This site on the head-tail joining protein from Lactobacillaceae poses a mixed chemical problem. Hydrophobic side chains lie beside an exposed strand edge, positive charge and polar loops, so a binder has to cover the greasy parts while finding partners for the polar groups it takes away from water. Nothing here was measured: all structures and binding outcomes are computational predictions.

Target sequence: MKNYSIARLNKVAEIGKTVNHRTGAGINISTFEPTGTLFYGSYNRTVTQTYQITGTDLEDTIAIVVRHTDALDDSMMIKLNSALYTIKSIAYDDDPNAFDIVTLKKTTKGA

Starting minibinder, 64 residues: QNFIFLFNPKSKYWKEDFEHGMRVLFRVVKGLKVDYDELYNQLIRQGFSKKKAKEAIDIVKSLQ

Structure prediction before any mutation:
């Protein structure tokens, strides 16, 4: 993403993975295991972008901006604002110094 | 304290990004205490050189 400033990455999230385990009663549970800290800013969708996602799988998603990093991939989860999110997509350039747009969907489980 | 940052230690912007990230953390986490030795060790494990890790510690000290 061009024309974005590091100063706008003014919020903190945790990035990590879920760890599944079985309790002594045989119940499967998932816990979030943080593996790192991610600094982010909000991405404000345009009115046109909002209309394009209405009625789609993306309607309930939010977008954030982060500094490009090879350590982030869409198999990871992000915890922000006391809620756990899955990564739906990462939009990035080949420029290793770019800012990326990450689309997140709030999970209803394992929070 | 988990100071593992998702930054590229090889990026020419690592210093600006690290300083900004630490400023954000000190603002967001009230009363944050930094163990310099633990932070240094975390940076080495992330692939920072000894020189860069020392510079990073100096940055944190300057923000306090």
């Amino acid at each position: 993403m061009k024309n974005y400033s590091i100063a706008r990455l003014n919020k903190v999230a945790e990035i990590g993975k879920t760890v599944n385990h079985r309790t002594g009663a045989g119940i499967n549970i998932s816990t979030f295991e943080p593996t790192g800290t991610l600094f982010y800013g909000s991405y404000n969708r345009t009115v046109t972008q909002t209309y394009q996602i209405t009625g789609t799988d993306l309607e309930d998603t939010i977008a954030i901006v982060v500094r490009h990093t090879d350590a982030l991939d869409d198999s990871m989860m992000i915890k922000l604002n006391s809620a756990l999110y899955t990564i739906k997509s990462i939009a990035y350039d080949d420029d290793p110094n770019a800012f990326d747009i990450v689309t997140l969907k709030k999970t209803t489980k394992g929070a | 304290q988990n100071f593992i940052f998702l930054f590229n230690p090889k990026s020419k912007y690592w210093k600006e990004d690290f300083e900004h990230g630490m400023r954000v953390l000190f603002r967001v986490v009230k009363g944050l205490k930094v163990d310099y030795d633990e932070l240094y060790n975390q940076l080495i494990r992330q692939g920072f050189s000894k020189k860069k890790a020392k510079e990073a510690i100096d940055i944190v000290k300057s923000l306090q």

In the starting model, binder I4 and L6 form backbone hydrogen bonds with target T37, while binder F5 and F7 lie against target F39. Further along, binder S11 and Y13 meet target N97. The binder's first helix supplies D17, H20, V24 and L25, which face target R67, the loop around L9, and strand residues V12 and F39. Each step mutates the current lead, initially this design.

## Step 1: Position 17

Mutating D to T at position 17 makes predicted affinity fall sharply. In the binder's first helix, D17 forms a salt bridge with target R67. Threonine is neutral, and its beta-branched shape is less comfortable in a helix. The variant has no reliable placement on the target, so loss of the charge pair is a plausible explanation, though only an inference.

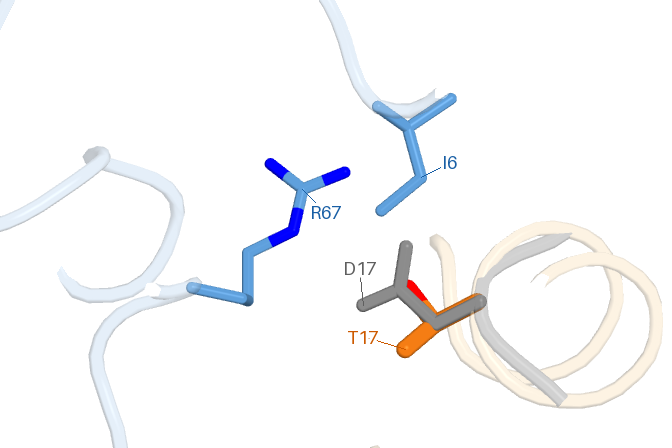
D to T at position 17, overlaid on the earlier pose, with the old side chain gray, the new one orange, and target I6 and R67 blue. In every panel, a dashed line is a polar contact in that particular model; the text goes by what most predictions agree on, which may be fewer bonds.

## Step 2: Position 25

With L to V at position 25, the design ranks lower. Binder L25 extends from the first helix to target V12 and F39. Valine is also hydrophobic but may be too short to reach this patch, although the modelled complex is too uncertain to confirm a gap.

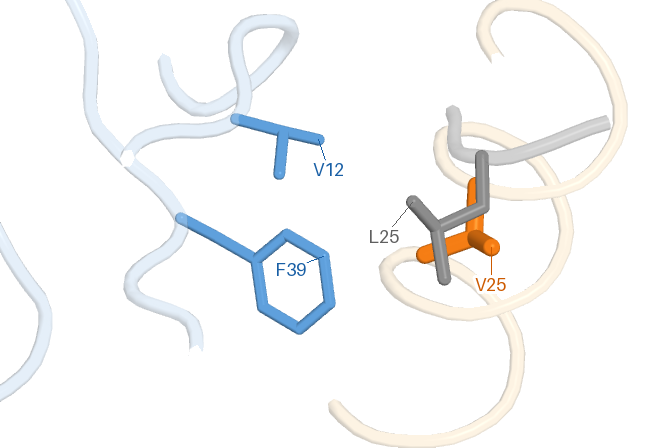
L to V at position 25, beside target V12 and F39.

## Step 3: Position 20

Changing H to V at position 20 leaves the design much less likely to bind, by the model. Binder H20 rests against target I6, A7 and L9 and hydrogen bonds to the backbone of I6 and L9. No dependable binding mode emerges with valine, whose nonpolar side chain would probably leave those backbone groups without a partner.

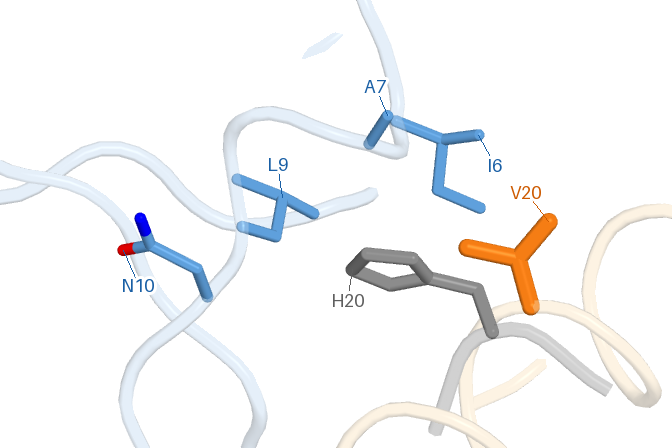
H to V at position 20, with target I6, A7, L9 and N10.

## Step 4: Position 17

Computed binding goes down with D to E at position 17. Glutamate keeps the negative charge that pairs with target R67, yet the variant cannot be placed with certainty. Taken with the threonine result, this suggests that geometry matters as well as charge: an extra methylene adds flexibility and may put the carboxylate out of position.

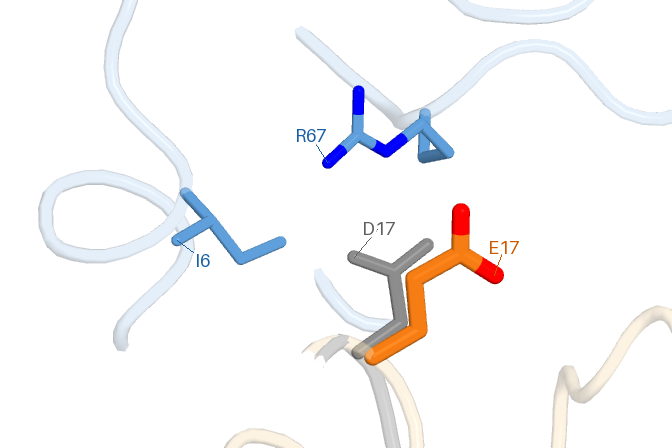
D to E at position 17, overlaid on the earlier pose near target I6 and R67.

## Step 5: Position 13

The mutation Y to I at position 13 underperforms in silico. Binder Y13 sits in a loop and lies against target N97. Isoleucine replaces a flat ring with a branched aliphatic group, which may fit less well against an amide. Its own contacts remain unresolved.

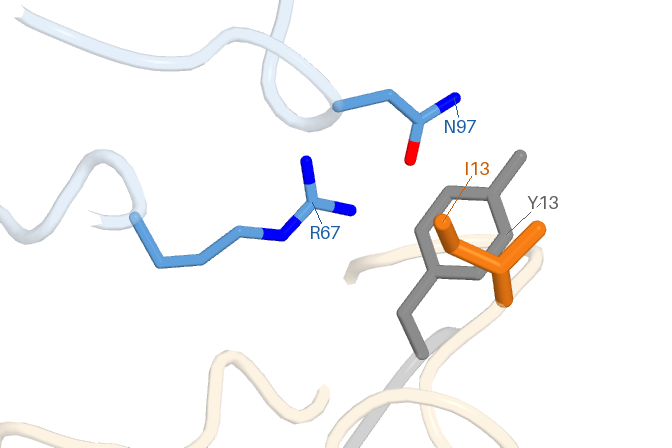
Y to I at position 13, with target R67 and N97.

## Step 6: Position 13

For Y to R at position 13, predicted affinity falls. The ring that met target N97 is gone, and no trustworthy arrangement takes its place. Repulsion from nearby target R67 could contribute, but since neutral isoleucine also loses ground, removal of the tyrosine is the simpler shared explanation.

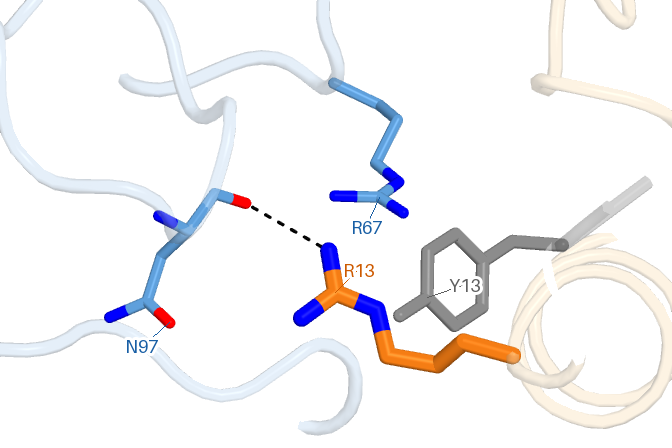
Y to R at position 13, near target R67 and N97.

## Step 7: Position 20

The design with H to N at position 20 ranks higher and becomes the current lead. Asparagine keeps the hydrogen bond to the target L9 backbone, while giving up histidine's bond to target I6 and its packing along that loop. The binder shifts: its I4 gains target T35, and its L6 trades target L38 for G36 and A71.

Unlike valine, the compact amide can still satisfy a backbone group. It may also leave more room than histidine for the rest of the binder to settle.

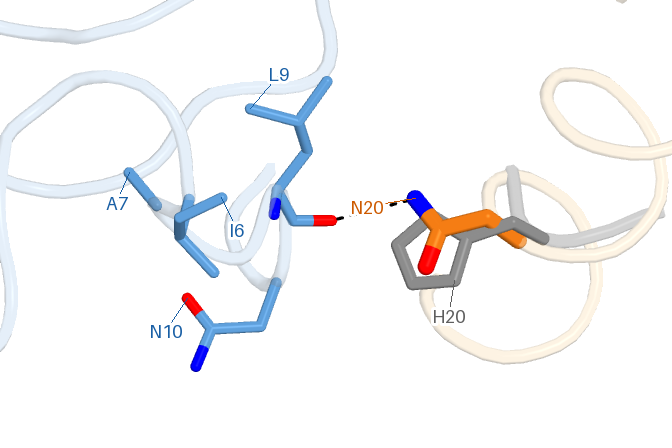
H to N at position 20, beside target I6, A7, L9 and N10.

## Step 8: Position 16

Computed binding drops steeply with E to Y at position 16. In the current lead, this first-helix glutamate forms a salt bridge with target R67. Tyrosine removes the charge and adds bulk, and the binding mode becomes uncertain. As at position 17, the arginine appears to favor an acidic neighbor.

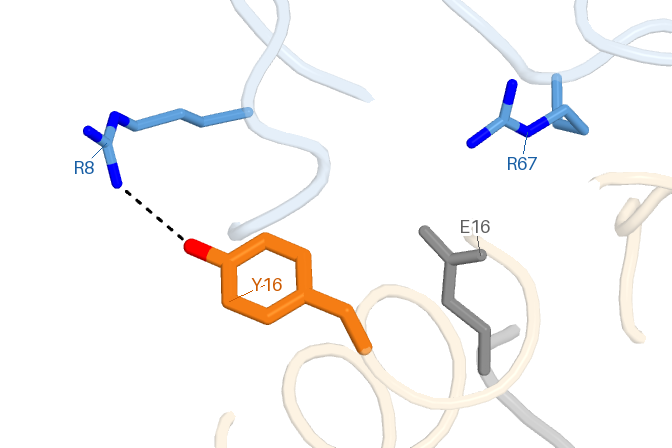
E to Y at position 16, with target R8 and R67.

## Step 9: Positions 4, 7, 12 and 20

This step combines I to A at position 4, F to L at position 7, K to Q at position 12 and N to E at position 20, and it ranks far lower. Beforehand, binder I4 contacts target T35, G36 and T37, binder F7 meets target F39, and binder N20 bonds to the target L9 backbone. Binder K12 has no consistent partner.

Smaller hydrophobes could weaken the packing, and glutamate cannot donate a hydrogen bond as asparagine can. With no reliable complex, the loss cannot be assigned to one mutation.

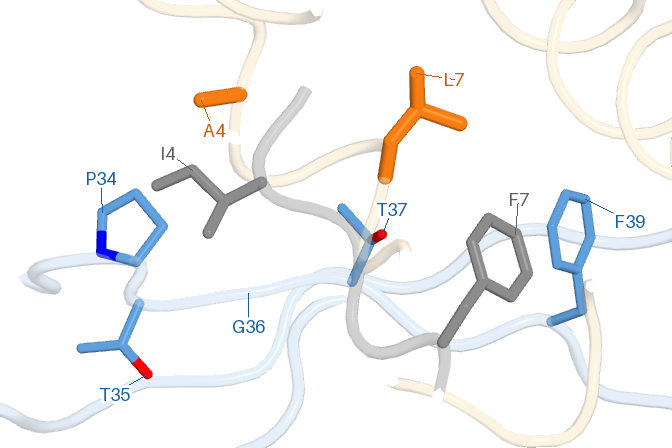
I to A at position 4 and F to L at position 7, with target T35, G36, T37 and F39.

## Step 10: Positions 3, 6, 13 and 25

Together, F to N at position 3, L to Y at position 6, Y to N at position 13 and L to M at position 25 underperform badly in silico. In the current lead, binder F3 grazes target T37, and binder L6 nestles among target I15, G36 and A71. Binder Y13 meets target R67 and N97, while binder L25 touches target F39.

The variant's placement is unclear. Losing Y13 has already proved costly, and tyrosine may crowd the space at position 6, but these effects are not separated here.

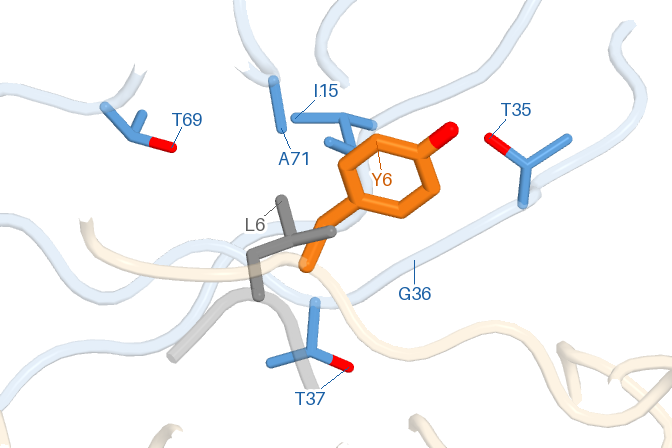
L to Y at position 6, with target I15, G36, T37 and A71.

## Step 11: Position 12

After K to E at position 12, the design is less likely to bind, by the model. The binder's loop lysine has no lasting target contact, whereas glutamate hydrogen bonds to target N97. Elsewhere, binder V24 loses contact with target K11. These changes do not clearly explain the decline, and they show that an added hydrogen bond need not be a net gain.

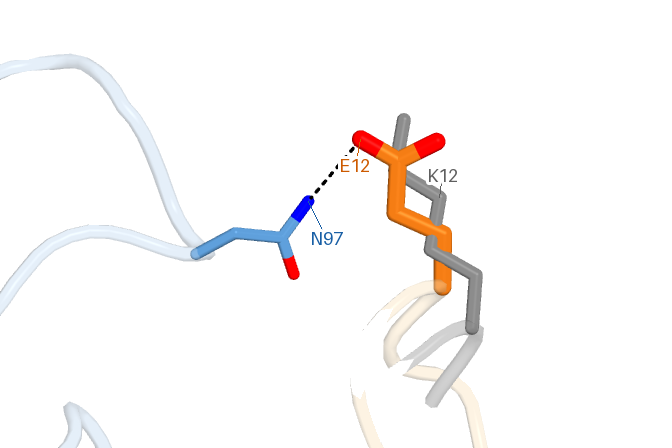
K to E at position 12, beside target N97.

## Step 12: Positions 25, 28, 29 and 60

With L to Y at position 25, V to L at position 28, V to F at position 29 and V to A at position 60, predicted affinity rises. All four pass into the current lead.

Binder L28 now sits against target V12, which valine only skimmed. Binder Y25 touches target F39 more lightly than leucine did, binder F29 newly brushes target V12, and position 60, in the third helix, still has no regular target contact. Along the target strand, binder F5 gains packing with T37, and binder L6 gains a backbone bond to T37 and contact with L38. Binder I4 loses its packing with target T35 and G36, as does binder V24 with target K11. Leucine's longer reach at 28 is a reasonable explanation, but the credit belongs to the set.

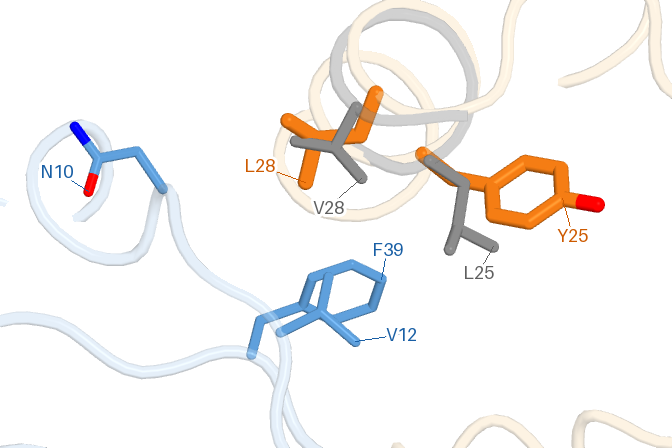
V to L at position 28 and L to Y at position 25, with target N10, V12 and F39.

## Step 13: Position 24

Mutating V to I at position 24 sends computed binding far down. Both side chains project from the first helix onto target N10 and F39, so the contacts alone do not account for the drop. One possibility is that space is tight, and even one more carbon strains the fit.

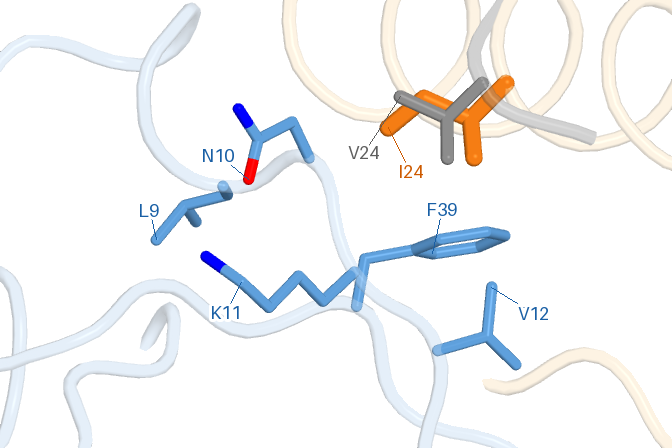
V to I at position 24, with target L9 through V12 and F39.

## Step 14: Position 4

The design with I to V at position 4 ranks about the same, and the current lead keeps isoleucine. The backbone hydrogen bond to target T37 survives, though binder F3 loses touch with that residue. Position 4 now seems to work mainly through its backbone, which either beta-branched residue can hold in an extended shape.

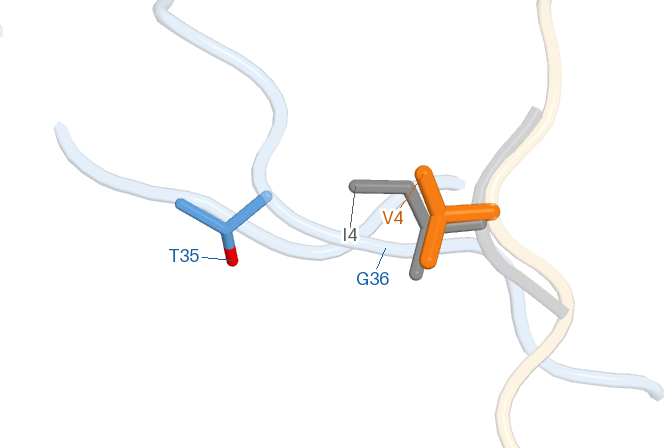
I to V at position 4, beside target T35 and G36.

## Step 15: Positions 7, 11, 12 and 28

Combining F to W at position 7, S to N at position 11, K to Y at position 12 and L to I at position 28 makes binding much less likely, by the model. In the current lead, binder F7 and L28 cover target F39 and V12, respectively. Binder S11 hydrogen bonds to target N97, and binder K12 now engages it too. All these fits could be disturbed, but the variant's structure is too uncertain to say which.

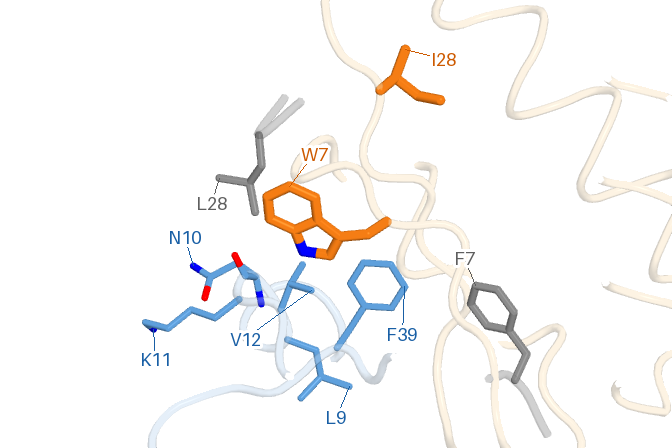
F to W at position 7 and L to I at position 28, overlaid on the earlier pose near target N10, V12 and F39.

## Step 16: Position 12

On its own, K to Y at position 12 ranks far lower. Binder K12 lies against target N97 and bonds to it through the binder backbone, and no convincing complex forms with tyrosine. Given the glutamate result, lysine may help maintain the loop's shape or charge balance. This mutation could suffice to explain the previous step, though that does not show its companions to be harmless.

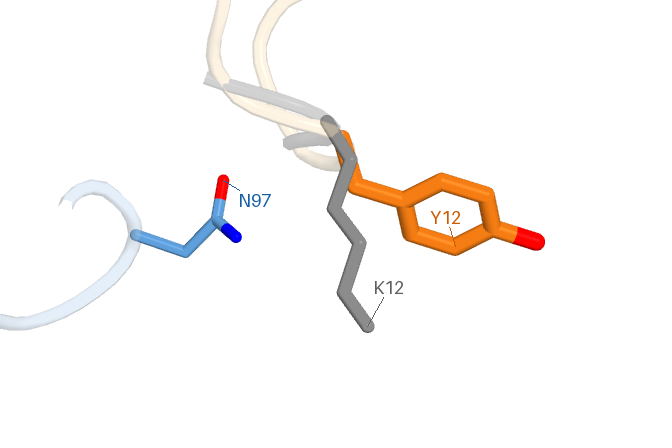
K to Y at position 12, overlaid on the earlier pose beside target N97.

## Step 17: Positions 4, 6, 11 and 30

The mutations are I to V at position 4, L to I at position 6, S to Q at position 11 and K to P at position 30, and predicted affinity falls heavily. Beforehand, binder I4 and L6 pair with the target T37 backbone, with L6 also contacting target I15, G36, L38 and A71. Binder S11 bonds to target N97, while binder K30 has no stable target contact.

The new contacts cannot be established. Valine at 4 was neutral alone, so suspicion falls on altered branching at 6, extra length at 11 or proline's backbone restriction at 30.

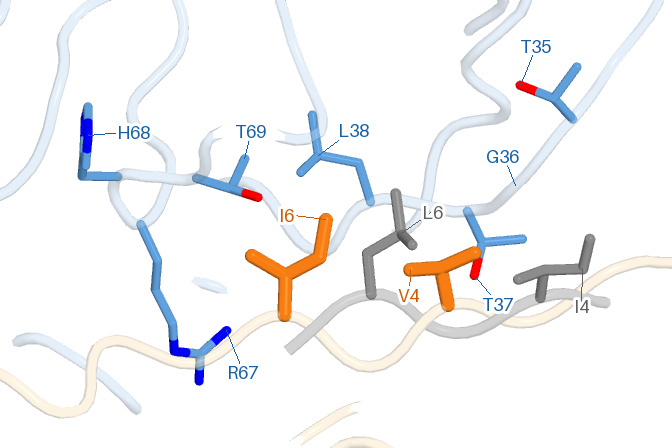
L to I at position 6 and I to V at position 4, with target T35 through L38 and R67 through T69.

## Step 18: Position 24

The variant with V to S at position 24 outperforms the current lead in silico and replaces it. Serine gives up valine's contact with target F39, stays against target N10 and adds a hydrogen bond to the N10 backbone. The binder repositions, bringing its M22 onto target F39, its K10 against target P96 and its S11 into a hydrogen bond with the P96 backbone. Binder F3 loses target T37, and binder L6 loses target G36 and L38.

Serine ranks above valine, and valine far above isoleucine, which suggests that this spot suits a small side chain able to bond to the target's loop.

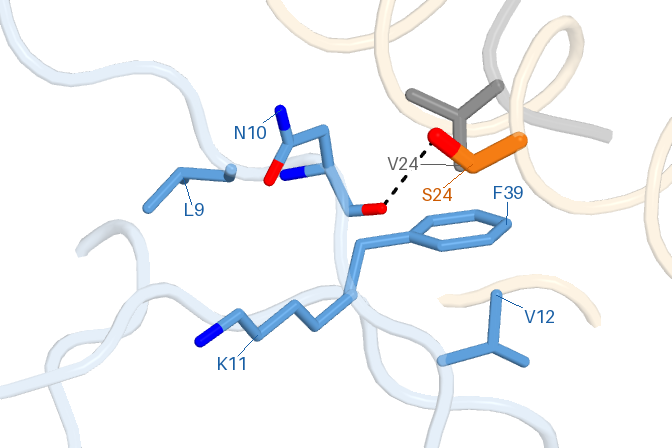
V to S at position 24, with target L9 through V12 and F39.

## The final design and what the predictions favor

Best design overall: QNFIFLFNPKSKYWKEDFENGMRSYFRLFKGLKVDYDELYNQLIRQGFSKKKAKEAIDIAKSLQ

It carries H to N at position 20, V to S at position 24, L to Y at position 25, V to L at position 28, V to F at position 29 and V to A at position 60. It ranks far higher than the start, and its interface is predicted with confidence.

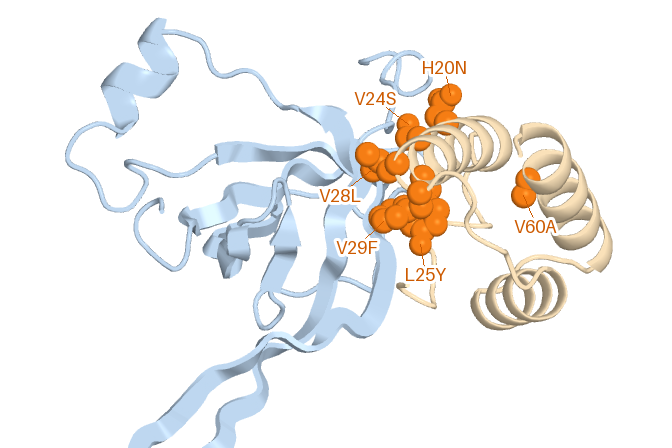
The final complex, with the target pale blue, the binder pale orange and side chains that differ from the start as orange spheres.

Along the target's strand edge, the predictions favor backbone pairing from binder positions 4 and 6 to target T37, with isoleucine or valine at 4 and leucine at 6 reaching target I15 and A71. Hydrophobic and aromatic residues cover the neighboring patch: binder F5, F7, M22 and Y25 surround target F39, and binder L28 reaches target V12.

On the polar side, they favor aspartate at binder position 17 opposite target R67, and binder S11, K12 and Y13 around target N97. Small polar residues do best near the target's L9 and N10 loop, namely asparagine at binder position 20 and serine at 24. Binder E16 and N20 are both supported by single mutations, although neither shows a steady contact in the final model.

The predictions argue against removing the binder's acids at 16 and 17, lengthening the one at 17, replacing K12 or Y13, shortening position 25 to valine, or putting branched hydrophobes at 20 and 24, where the target offers backbone for hydrogen bonding.